# A helical minibinder against a Verrucomicrobiaceae L,D-transpeptidase family protein

The target, an L,D-transpeptidase family protein from Verrucomicrobiaceae: MVKKAFAACVITLVAVLTWANWPGTPLPTGVNADRVVVVKSSRELILFRESKVLKRYRVSLGRVPIGPKEREGDGKTPEGVYRITEHKRDSTCHLALRISYPGAKDIQRAKAAGVSPGSDIMVHGIRNGWGFLGRSHRFTDWTAGCVAVTNPEIREILSAVPVGTVIEIRE

The starting design, an 81-residue minibinder: ETKEIKRIILKFMLSFFETFAEFMKFMYAEYEEKIREARESGNPEEEEEYREEYLEVYGIMAGIFKAIMKAFFEFLEADEE

Predicted structure:
Amino acid sequence: MVKKAFAACVITLVAVLTWANWPGTPLPTGVNADRVVVVKSSRELILFRESKVLKRYRVSLGRVPIGPKEREGDGKTPEGVYRITEHKRDSTCHLALRISYPGAKDIQRAKAAGVSPGSDIMVHGIRNGWGFLGRSHRFTDWTAGCVAVTNPEIREILSAVPVGTVIEIRE
Amino acid sequence: ETKEIKRIILKFMLSFFETFAEFMKFMYAEYEEKIREARESGNPEEEEEYREEYLEVYGIMAGIFKAIMKAFFEFLEADEE
Repeated sequence: MVKKAFAACVITLVAVLTWANWPGTPLPTGVNADRVVVVKSSRELILFRESKVLKRYRVSLGRVPIGPKEREGDGKTPEGVYRITEHKRDSTCHLALRISYPGAKDIQRAKAAGVSPGSDIMVHGIRNGWGFLGRSHRFTDWTAGCVAVTNPEIREILSAVPVGTVIEIRE
Repeated sequence: ETKEIKRIILKFMLSFFETFAEFMKFMYAEYEEKIREARESGNPEEEEEYREEYLEVYGIMAGIFKAIMKAFFEFLEADEE
């Protein structure tokens, strides 16, 4: 009765968390990407090497996921061609790759509008302490503009994507 | 038998909602306290970080809740046939 409903709730939570944290197929060791593409419309981050897909990752975007970032605080994920500028191993979201946002076009657009373009756009994991949510993070777009993956996924991406690599973020 | 299955699922949905609501209440209170402590200690950078952390976690949890509830509602509609 009530205890049966409680037991079903516990079983559902266990099933969801088991799925959310189940290991995926790993990226082969010793292979570096030479280009990263984020496709916002499909919520994908794609690693390429020599025009071949190495792996696709499902991502979450900024809380306002449609349209390019135009100003600080707008909750939007940028669109454009950038570069990975830093590997952050001391991130509050497990690990992160910083990108070169704002670029020249982002700065010009923000200046014309009289606003700050913002900064600190990254590809990162889940907030420290909450990594157990795993793949369940994908049900919504929840960042301030960054691109988010699971903690195992950001570890793999950081290993495979050198600083200087081109990252294109498109609709 | 169909009526009994439907009744069990409806009871589960209610229990799940109540459990989720209690967890969200607890989470809100925890973040409110951390934000207050950061503000009172004059640490605006820490205060803003806790506000952003709350928004992130709230967003993920709300998404999970909606996905689970949607799946059960869809199952109930299919089961009525």

The site combines a helix near the target's N terminus, carrying Ala8 and Cys9, with a mixed surface of target side chains: Trp130, Leu133, Phe139 and Trp142 offer nonpolar area, while Arg63 and Arg127 supply positive charge. The binder's helix 1 reaches the N-terminal helix and Trp130, and its helix 2 runs from the arginines to Phe139.

All structures and binding outcomes here come from a structure prediction model, not from measurement. Each candidate carries substitutions in the binder and is compared with the parent sequence, the best design up to that point.

## Around the target's Cys9, Arg127 and Trp142

The first candidate, p.Phe16Ile with p.Glu56Leu, is predicted to destabilize the complex severely. In the parent, binder Phe16 rests against target Cys9, and Glu56 forms a salt bridge with target Arg127 while lying along Trp142. Leucine cannot pair with a charge, a plausible cause, but the candidate has no reliable placement to inspect.

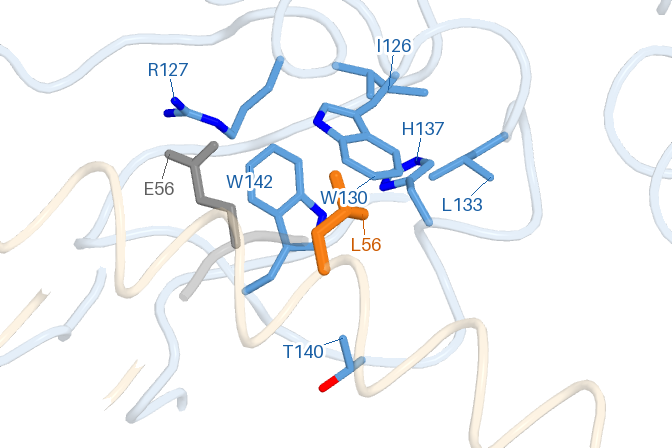
Binder p.Glu56Leu near target Arg127, Trp130 and Trp142, with the old side chain gray, the new one orange and target residues blue. Here and below, any dashes link polar atoms that lie close in one sampled model; the text counts only contacts that most of the models share.

With p.Phe16Met and p.Glu53Pro, computed binding falls steeply. The new residues keep their predecessors' target partners, Cys9 and Arg127 respectively, and binder Ile68 gains contact with target Val16. However, binder Tyr31 loses its hydrogen bond to target Trp130, and binder Glu49 its salt bridge to Arg127. Proline lacks a backbone NH and may distort helix 2.

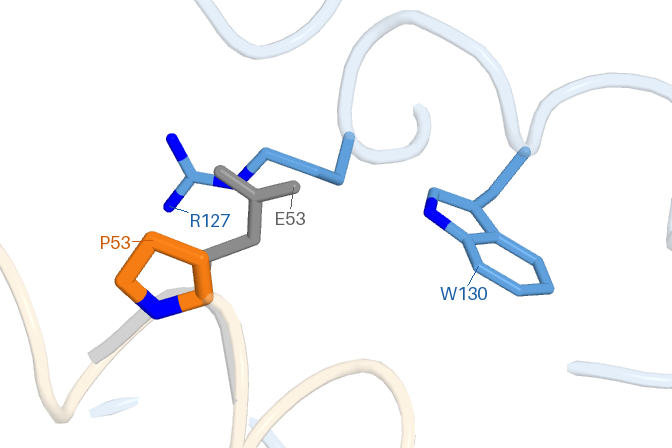
Binder p.Glu53Pro with target Arg127 and Trp130.

Combining p.Phe16Tyr, p.Leu55Glu and p.Ile60Ser scores far below the parent sequence. Binder Leu55 normally leans on target Arg63, and Ile60 sits among target Leu133, His137 and Trp142. All three substitutions add polarity at contact positions, and serine would fill little of the isoleucine's space. The binder's position becomes uncertain, so this remains an inference.

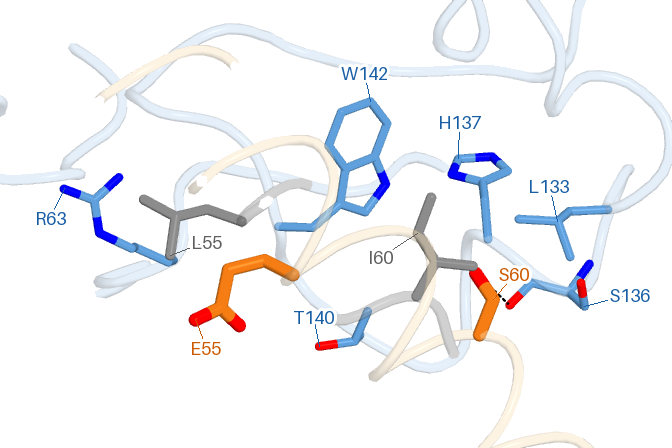
Binder p.Ile60Ser and p.Leu55Glu with target Arg63, Leu133, His137 and Trp142.

For p.Phe12Met with p.Glu56Asn, computed binding goes down. Binder Met12 keeps target Ala8 but gives up Cys9. Asn56 stays against target Arg127 and Trp142, hydrogen bonding to the arginine and to the tryptophan's backbone. A neutral amide may be a poor exchange for a salt bridge, although the loss at Cys9 could also matter.

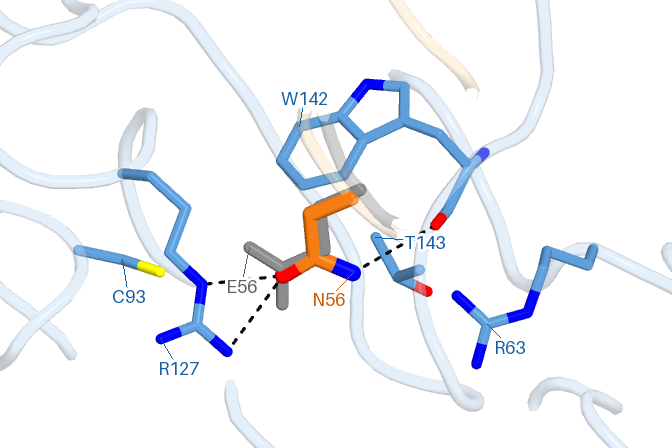
Binder p.Glu56Asn with target Arg127 and Trp142.

## The face from the target's Trp130 to Phe139

The candidate with p.Ala67Ile and p.Phe72Tyr scores about level with the parent sequence, which is retained. Binder Ile67 meets target Phe139 as alanine did, and Tyr72 just grazes target Thr12, where phenylalanine had no steady partner. The backbone of binder Gly59 gains a hydrogen bond to target Thr140, while binder Phe12 leaves Cys9. There seems to be room for a larger residue at 67, without evident reward.

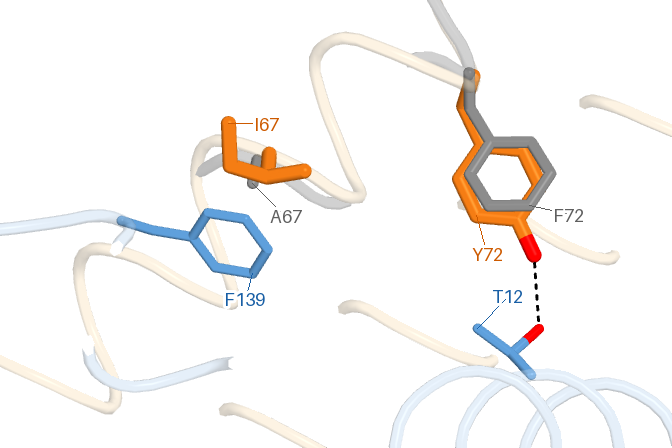
Binder p.Ala67Ile and p.Phe72Tyr with target Phe139 and Thr12.

Together, p.Ile60Val and p.Ile68Val are predicted to destabilize the complex. Binder Val60 still reaches target Leu133, His137 and Trp142, whereas Val68 loses the isoleucine's faint contact with target Val16. Each side chain is one carbon smaller, so looser packing is a reasonable explanation, even though the contacts change little.

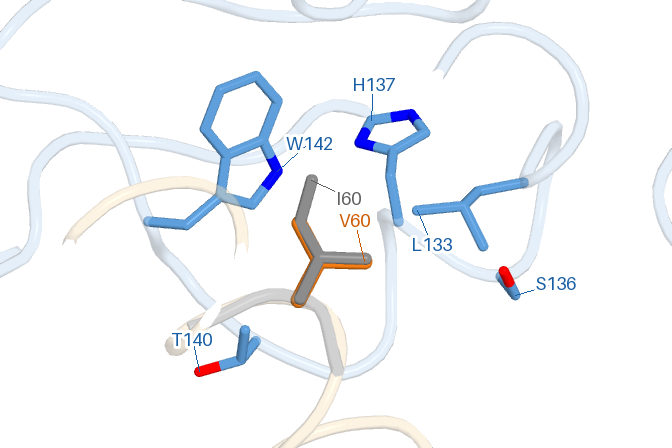
Binder p.Ile60Val among target Leu133, His137 and Trp142.

Computed binding drops sharply with p.Val57Ala and p.Met61Arg. In the parent, binder Val57 touches target Trp130 and Met61 covers target Leu133. Alanine offers less surface, and arginine brings a charge to a hydrocarbon partner. Either could disrupt this patch, but the model cannot settle on a bound arrangement.

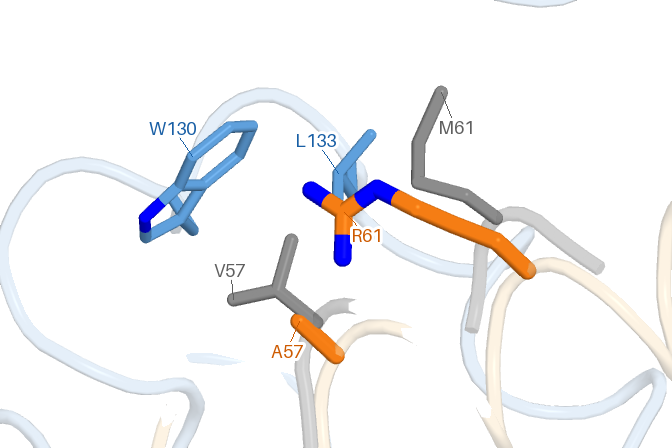
Binder p.Met61Arg and p.Val57Ala, overlaid on the parent's pose, with target Trp130 and Leu133.

The pair p.Phe23Gln and p.Glu56Pro scores well below the parent sequence, by a large margin. Glutamine replaces a binder ring that lies against target Trp130. Proline removes the carboxylate paired with target Arg127 and probably strains helix 2 as well. No dependable docking emerges to separate these effects.

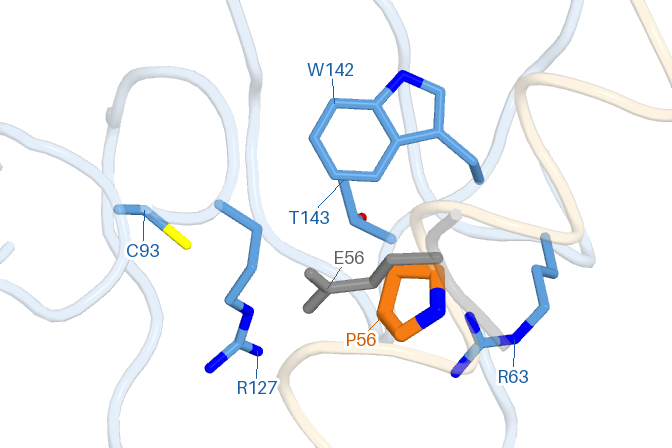
Binder p.Glu56Pro, overlaid on the parent's pose, near target Arg127 and Trp142.

Introducing p.Glu53Tyr and p.Ala67Ser is predicted to destabilize the complex greatly. Binder Glu53 lies against target Arg127 without a salt bridge, yet its charge may still suit that neighborhood better than a bulky ring. Serine puts a hydroxyl where alanine met target Phe139. The candidate's own contacts are too uncertain to read.

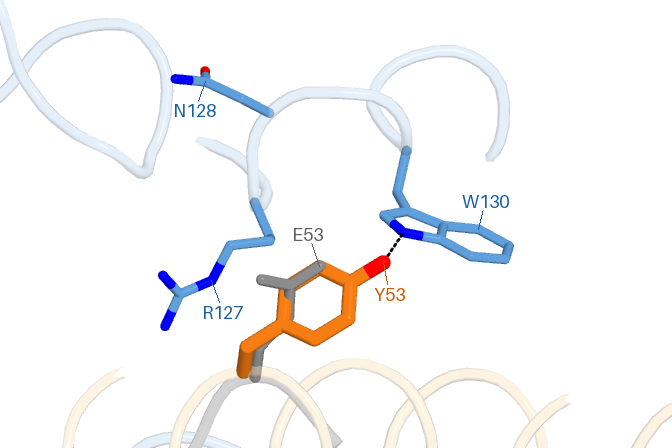
Binder p.Glu53Tyr with target Arg127, Asn128 and Trp130.

## The acidic stretch of the binder's helix 2

With p.Glu53Lys and p.Gly63Arg, the candidate scores far below the parent sequence. Lysine would put like charges together at target Arg127. Binder Gly63 only brushes target Phe139 and Thr140, and a long arginine there might crowd them. Both explanations are tentative, since the binder finds no well-defined position.

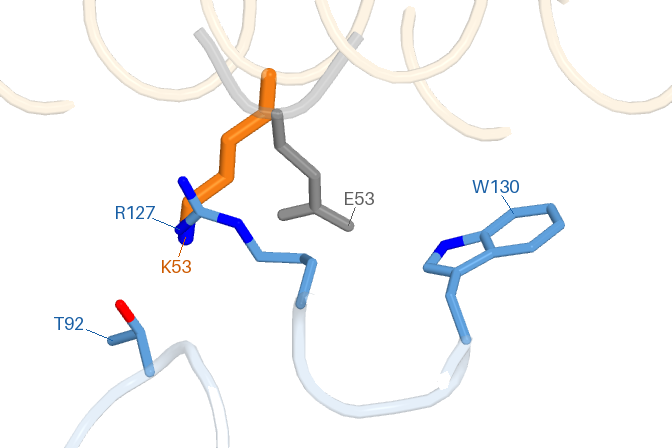
Binder p.Glu53Lys, overlaid on the parent's pose, with target Thr92, Arg127 and Trp130.

Pairing p.Leu55Ile with p.Glu56Leu sends computed binding down a long way. Here the binder docks in a shifted position. Its Ile55 touches target Trp142 as well as Arg63, and Leu56 abandons Arg127 to lie among Leu133, His137 and Trp142. Binder Glu48 gains a salt bridge to target Arg63, but binder Arg51 approaches that same positive charge.

Meanwhile, binder Met27 and Tyr31 both lose target Trp130, and binder Glu49 still touches Arg127 but no longer forms a salt bridge. This suggests that Glu56 helps set the register of the interface, with leucine seeking nonpolar neighbors at the expense of contacts elsewhere.

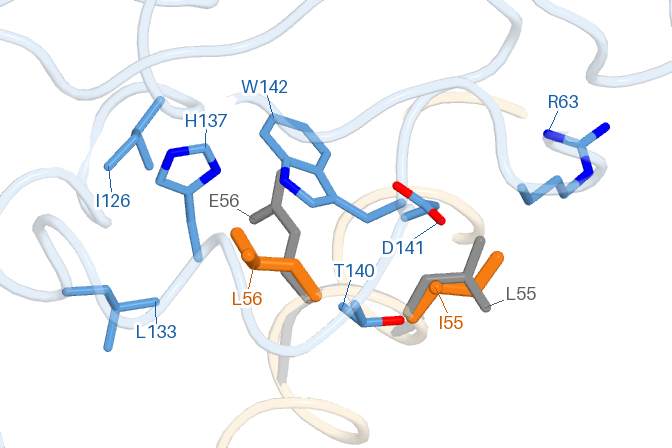
Binder p.Glu56Leu and p.Leu55Ile, with the old binder overlaid on the new pose, near target Arg63, Leu133, His137 and Trp142.

The combination of p.Tyr31Arg, p.Glu56Arg and p.Ile60Trp is predicted to destabilize the complex heavily. It replaces the binder tyrosine that hydrogen bonds to target Trp130, reverses the charge facing target Arg127, and puts a large indole where isoleucine fits beside target His137 and Trp142. Repulsion and crowding are both plausible, though no trustworthy structure is available.

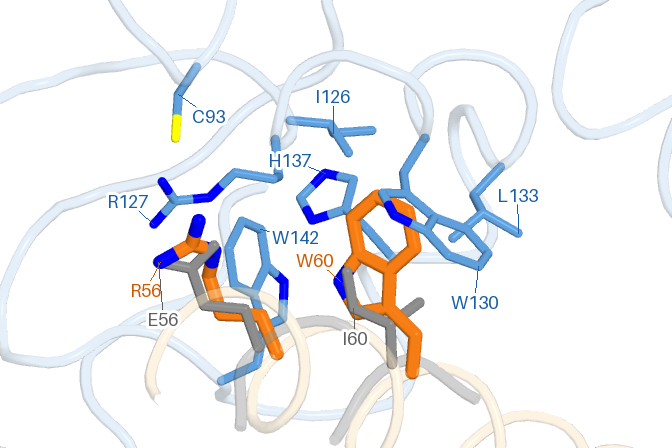
Binder p.Ile60Trp and p.Glu56Arg, overlaid on the parent's pose, with target Arg127, Leu133, His137 and Trp142.

Computed binding also plunges with p.Glu52Leu, p.Glu56Leu and p.Ala67Gly. The leucines remove the binder's salt bridges from position 52 to target Arg63 and from 56 to Arg127. Glycine deletes the methyl group against target Phe139 and tends to loosen helices. The binding mode is left unresolved.

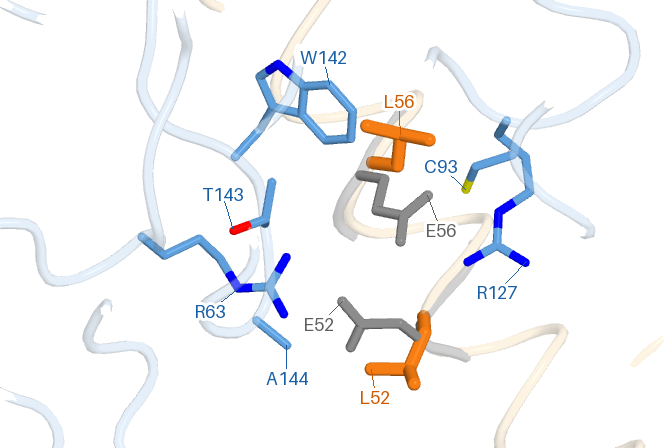
Binder p.Glu56Leu and p.Glu52Leu, overlaid on the parent's pose, with target Arg63, Arg127 and Trp142.

A candidate bearing p.Glu52Val, p.Glu53Trp and p.Glu56Gly scores far below the parent sequence. It strips the acidic side chains from a stretch facing target Arg63 and Arg127, and glycine leaves no side chain for Trp142. The model again cannot place the binder with assurance, consistent with a need for negative charge here.

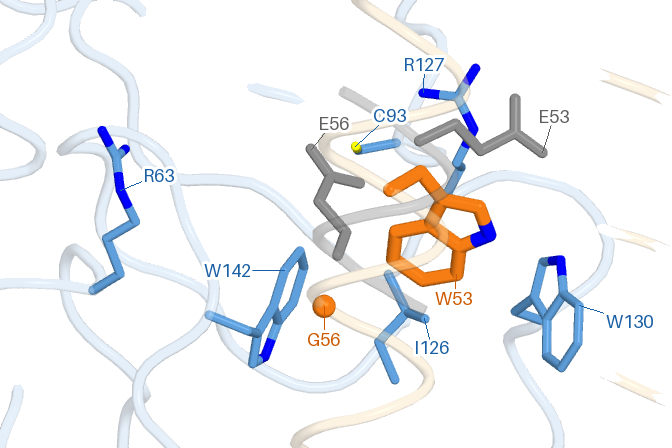
Binder p.Glu53Trp and p.Glu56Gly with target Arg63, Arg127, Trp130 and Trp142.

## The target's N-terminal helix and its arginines

The substitutions p.Lys11Leu, p.Phe12His and p.Gly59Leu are predicted to stabilize the complex, and this candidate becomes the parent sequence. Binder Leu11 settles against target Met1, which lysine only skimmed. His12 keeps target Ala8 and Cys9, adding hydrogen bonds to the Cys9 backbone and target Thr12. Leu59 lies against target Arg63 and Trp142, where glycine had only passing contact with Thr140 and Trp142.

Nearby, binder Ser15, Phe16 and Ile68 pick up target Ala5, Leu13 and Val16, respectively. Fuller packing in both regions probably contributes, and leucine also suits a helix better than glycine, but no substitution can be credited individually.

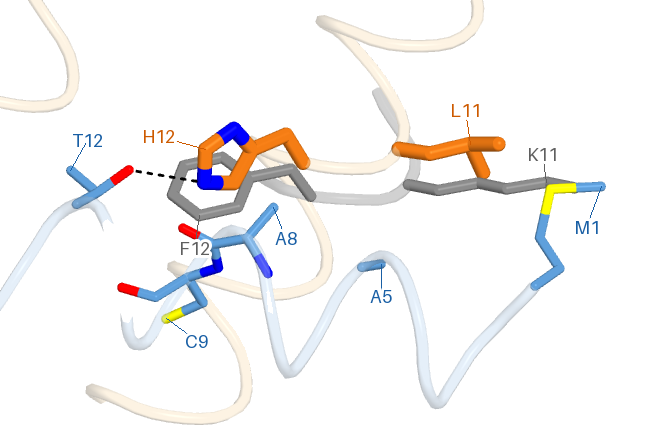
Binder p.Phe12His and p.Lys11Leu with target Met1, Ala8, Cys9 and Thr12.

On this background, p.Glu52Ala, p.Glu53Asp and p.Leu59Phe bring computed binding down. Binder Ala52 loses the salt bridge to target Arg63, while Asp53 forms one with Arg127, which binder Glu56 and Val57 now also lie against. Phe59 keeps the leucine's partners, target Arg63 and Trp142. Extra contact at one arginine may not repay a lost charge pair at the other, although the ring could also fit less well.

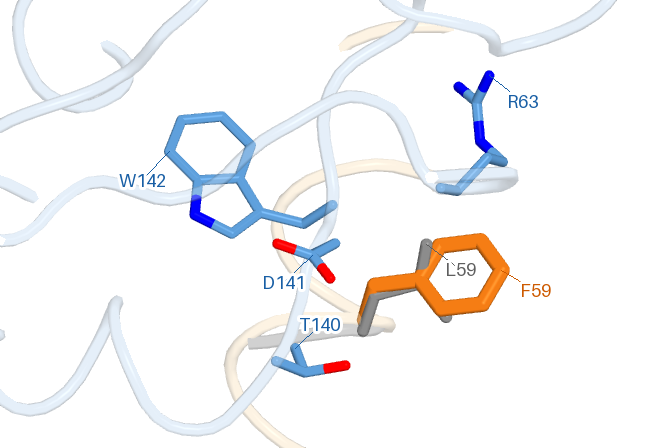
Binder p.Leu59Phe with target Arg63, Thr140 and Trp142.

The candidate with p.His12Thr and p.Glu49Asp scores above the parent sequence and replaces it. Binder Thr12 keeps target Ala8 and Cys9 but forgoes the histidine's hydrogen bonds. Binder Phe72 gains target Thr12, and Ser15 leaves target Ala5. Glu49, which in this parent only skirts target Thr92 and Arg127, gives way to an aspartate that forms a salt bridge with Arg127. That restored charge pair may explain the gain, as may a closer fit around the smaller threonine.

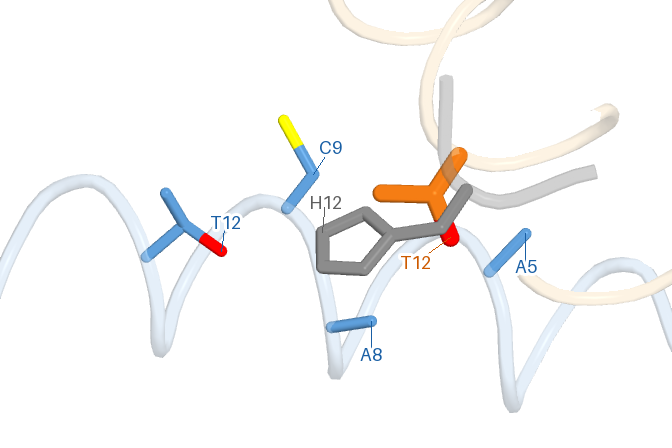
Binder p.His12Thr with target Ala5, Ala8, Cys9 and Thr12.

## What the target wants from a binder

This last candidate is the best overall. It carries p.Lys11Leu, p.Phe12Thr, p.Glu49Asp and p.Gly59Leu relative to the start, scores above that design, and has a confidently predicted interface.

Its sequence: ETKEIKRIILLTMLSFFETFAEFMKFMYAEYEEKIREARESGNPEEEEDYREEYLEVYLIMAGIFKAIMKAFFEFLEADEE

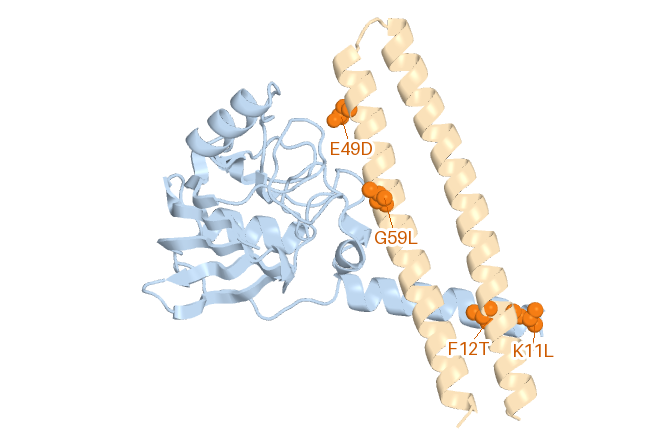
The whole final complex, with the target pale blue, the binder pale orange and side chains that differ from the start as orange spheres.

The predictions favor acidic partners for both target arginines: binder Glu52 for Arg63, and Asp49 and Glu56 for Arg127, with Glu53 alongside. Every candidate that replaces Glu56 scores below its parent, though always with other substitutions present.

They also favor a well-fitted nonpolar face. On the binder, Phe23, Met27 and Val57 surround target Trp130, with Tyr31 supplying a hydrogen bond. Leu55 and Leu59 cover target Arg63, Leu59 and Ile60 meet Trp142, Met61 covers Leu133, and Ile64 and Ala67 meet Phe139. Along the target's N-terminal helix, the favored design uses binder Leu11, a compact Thr12 and aromatic Phe16, supported by Ile68 and Phe72. Hydrogen bonds from binder position 12 appear dispensable.

The predictions argue against proline within helix 2, positive charge facing target Arg127, loss of the acids at binder positions 52 and 56, shrinking or greatly enlarging Ile60, and polar groups against the target's Leu133 and Phe139. Because every candidate changes several residues, these preferences are inferred from combinations.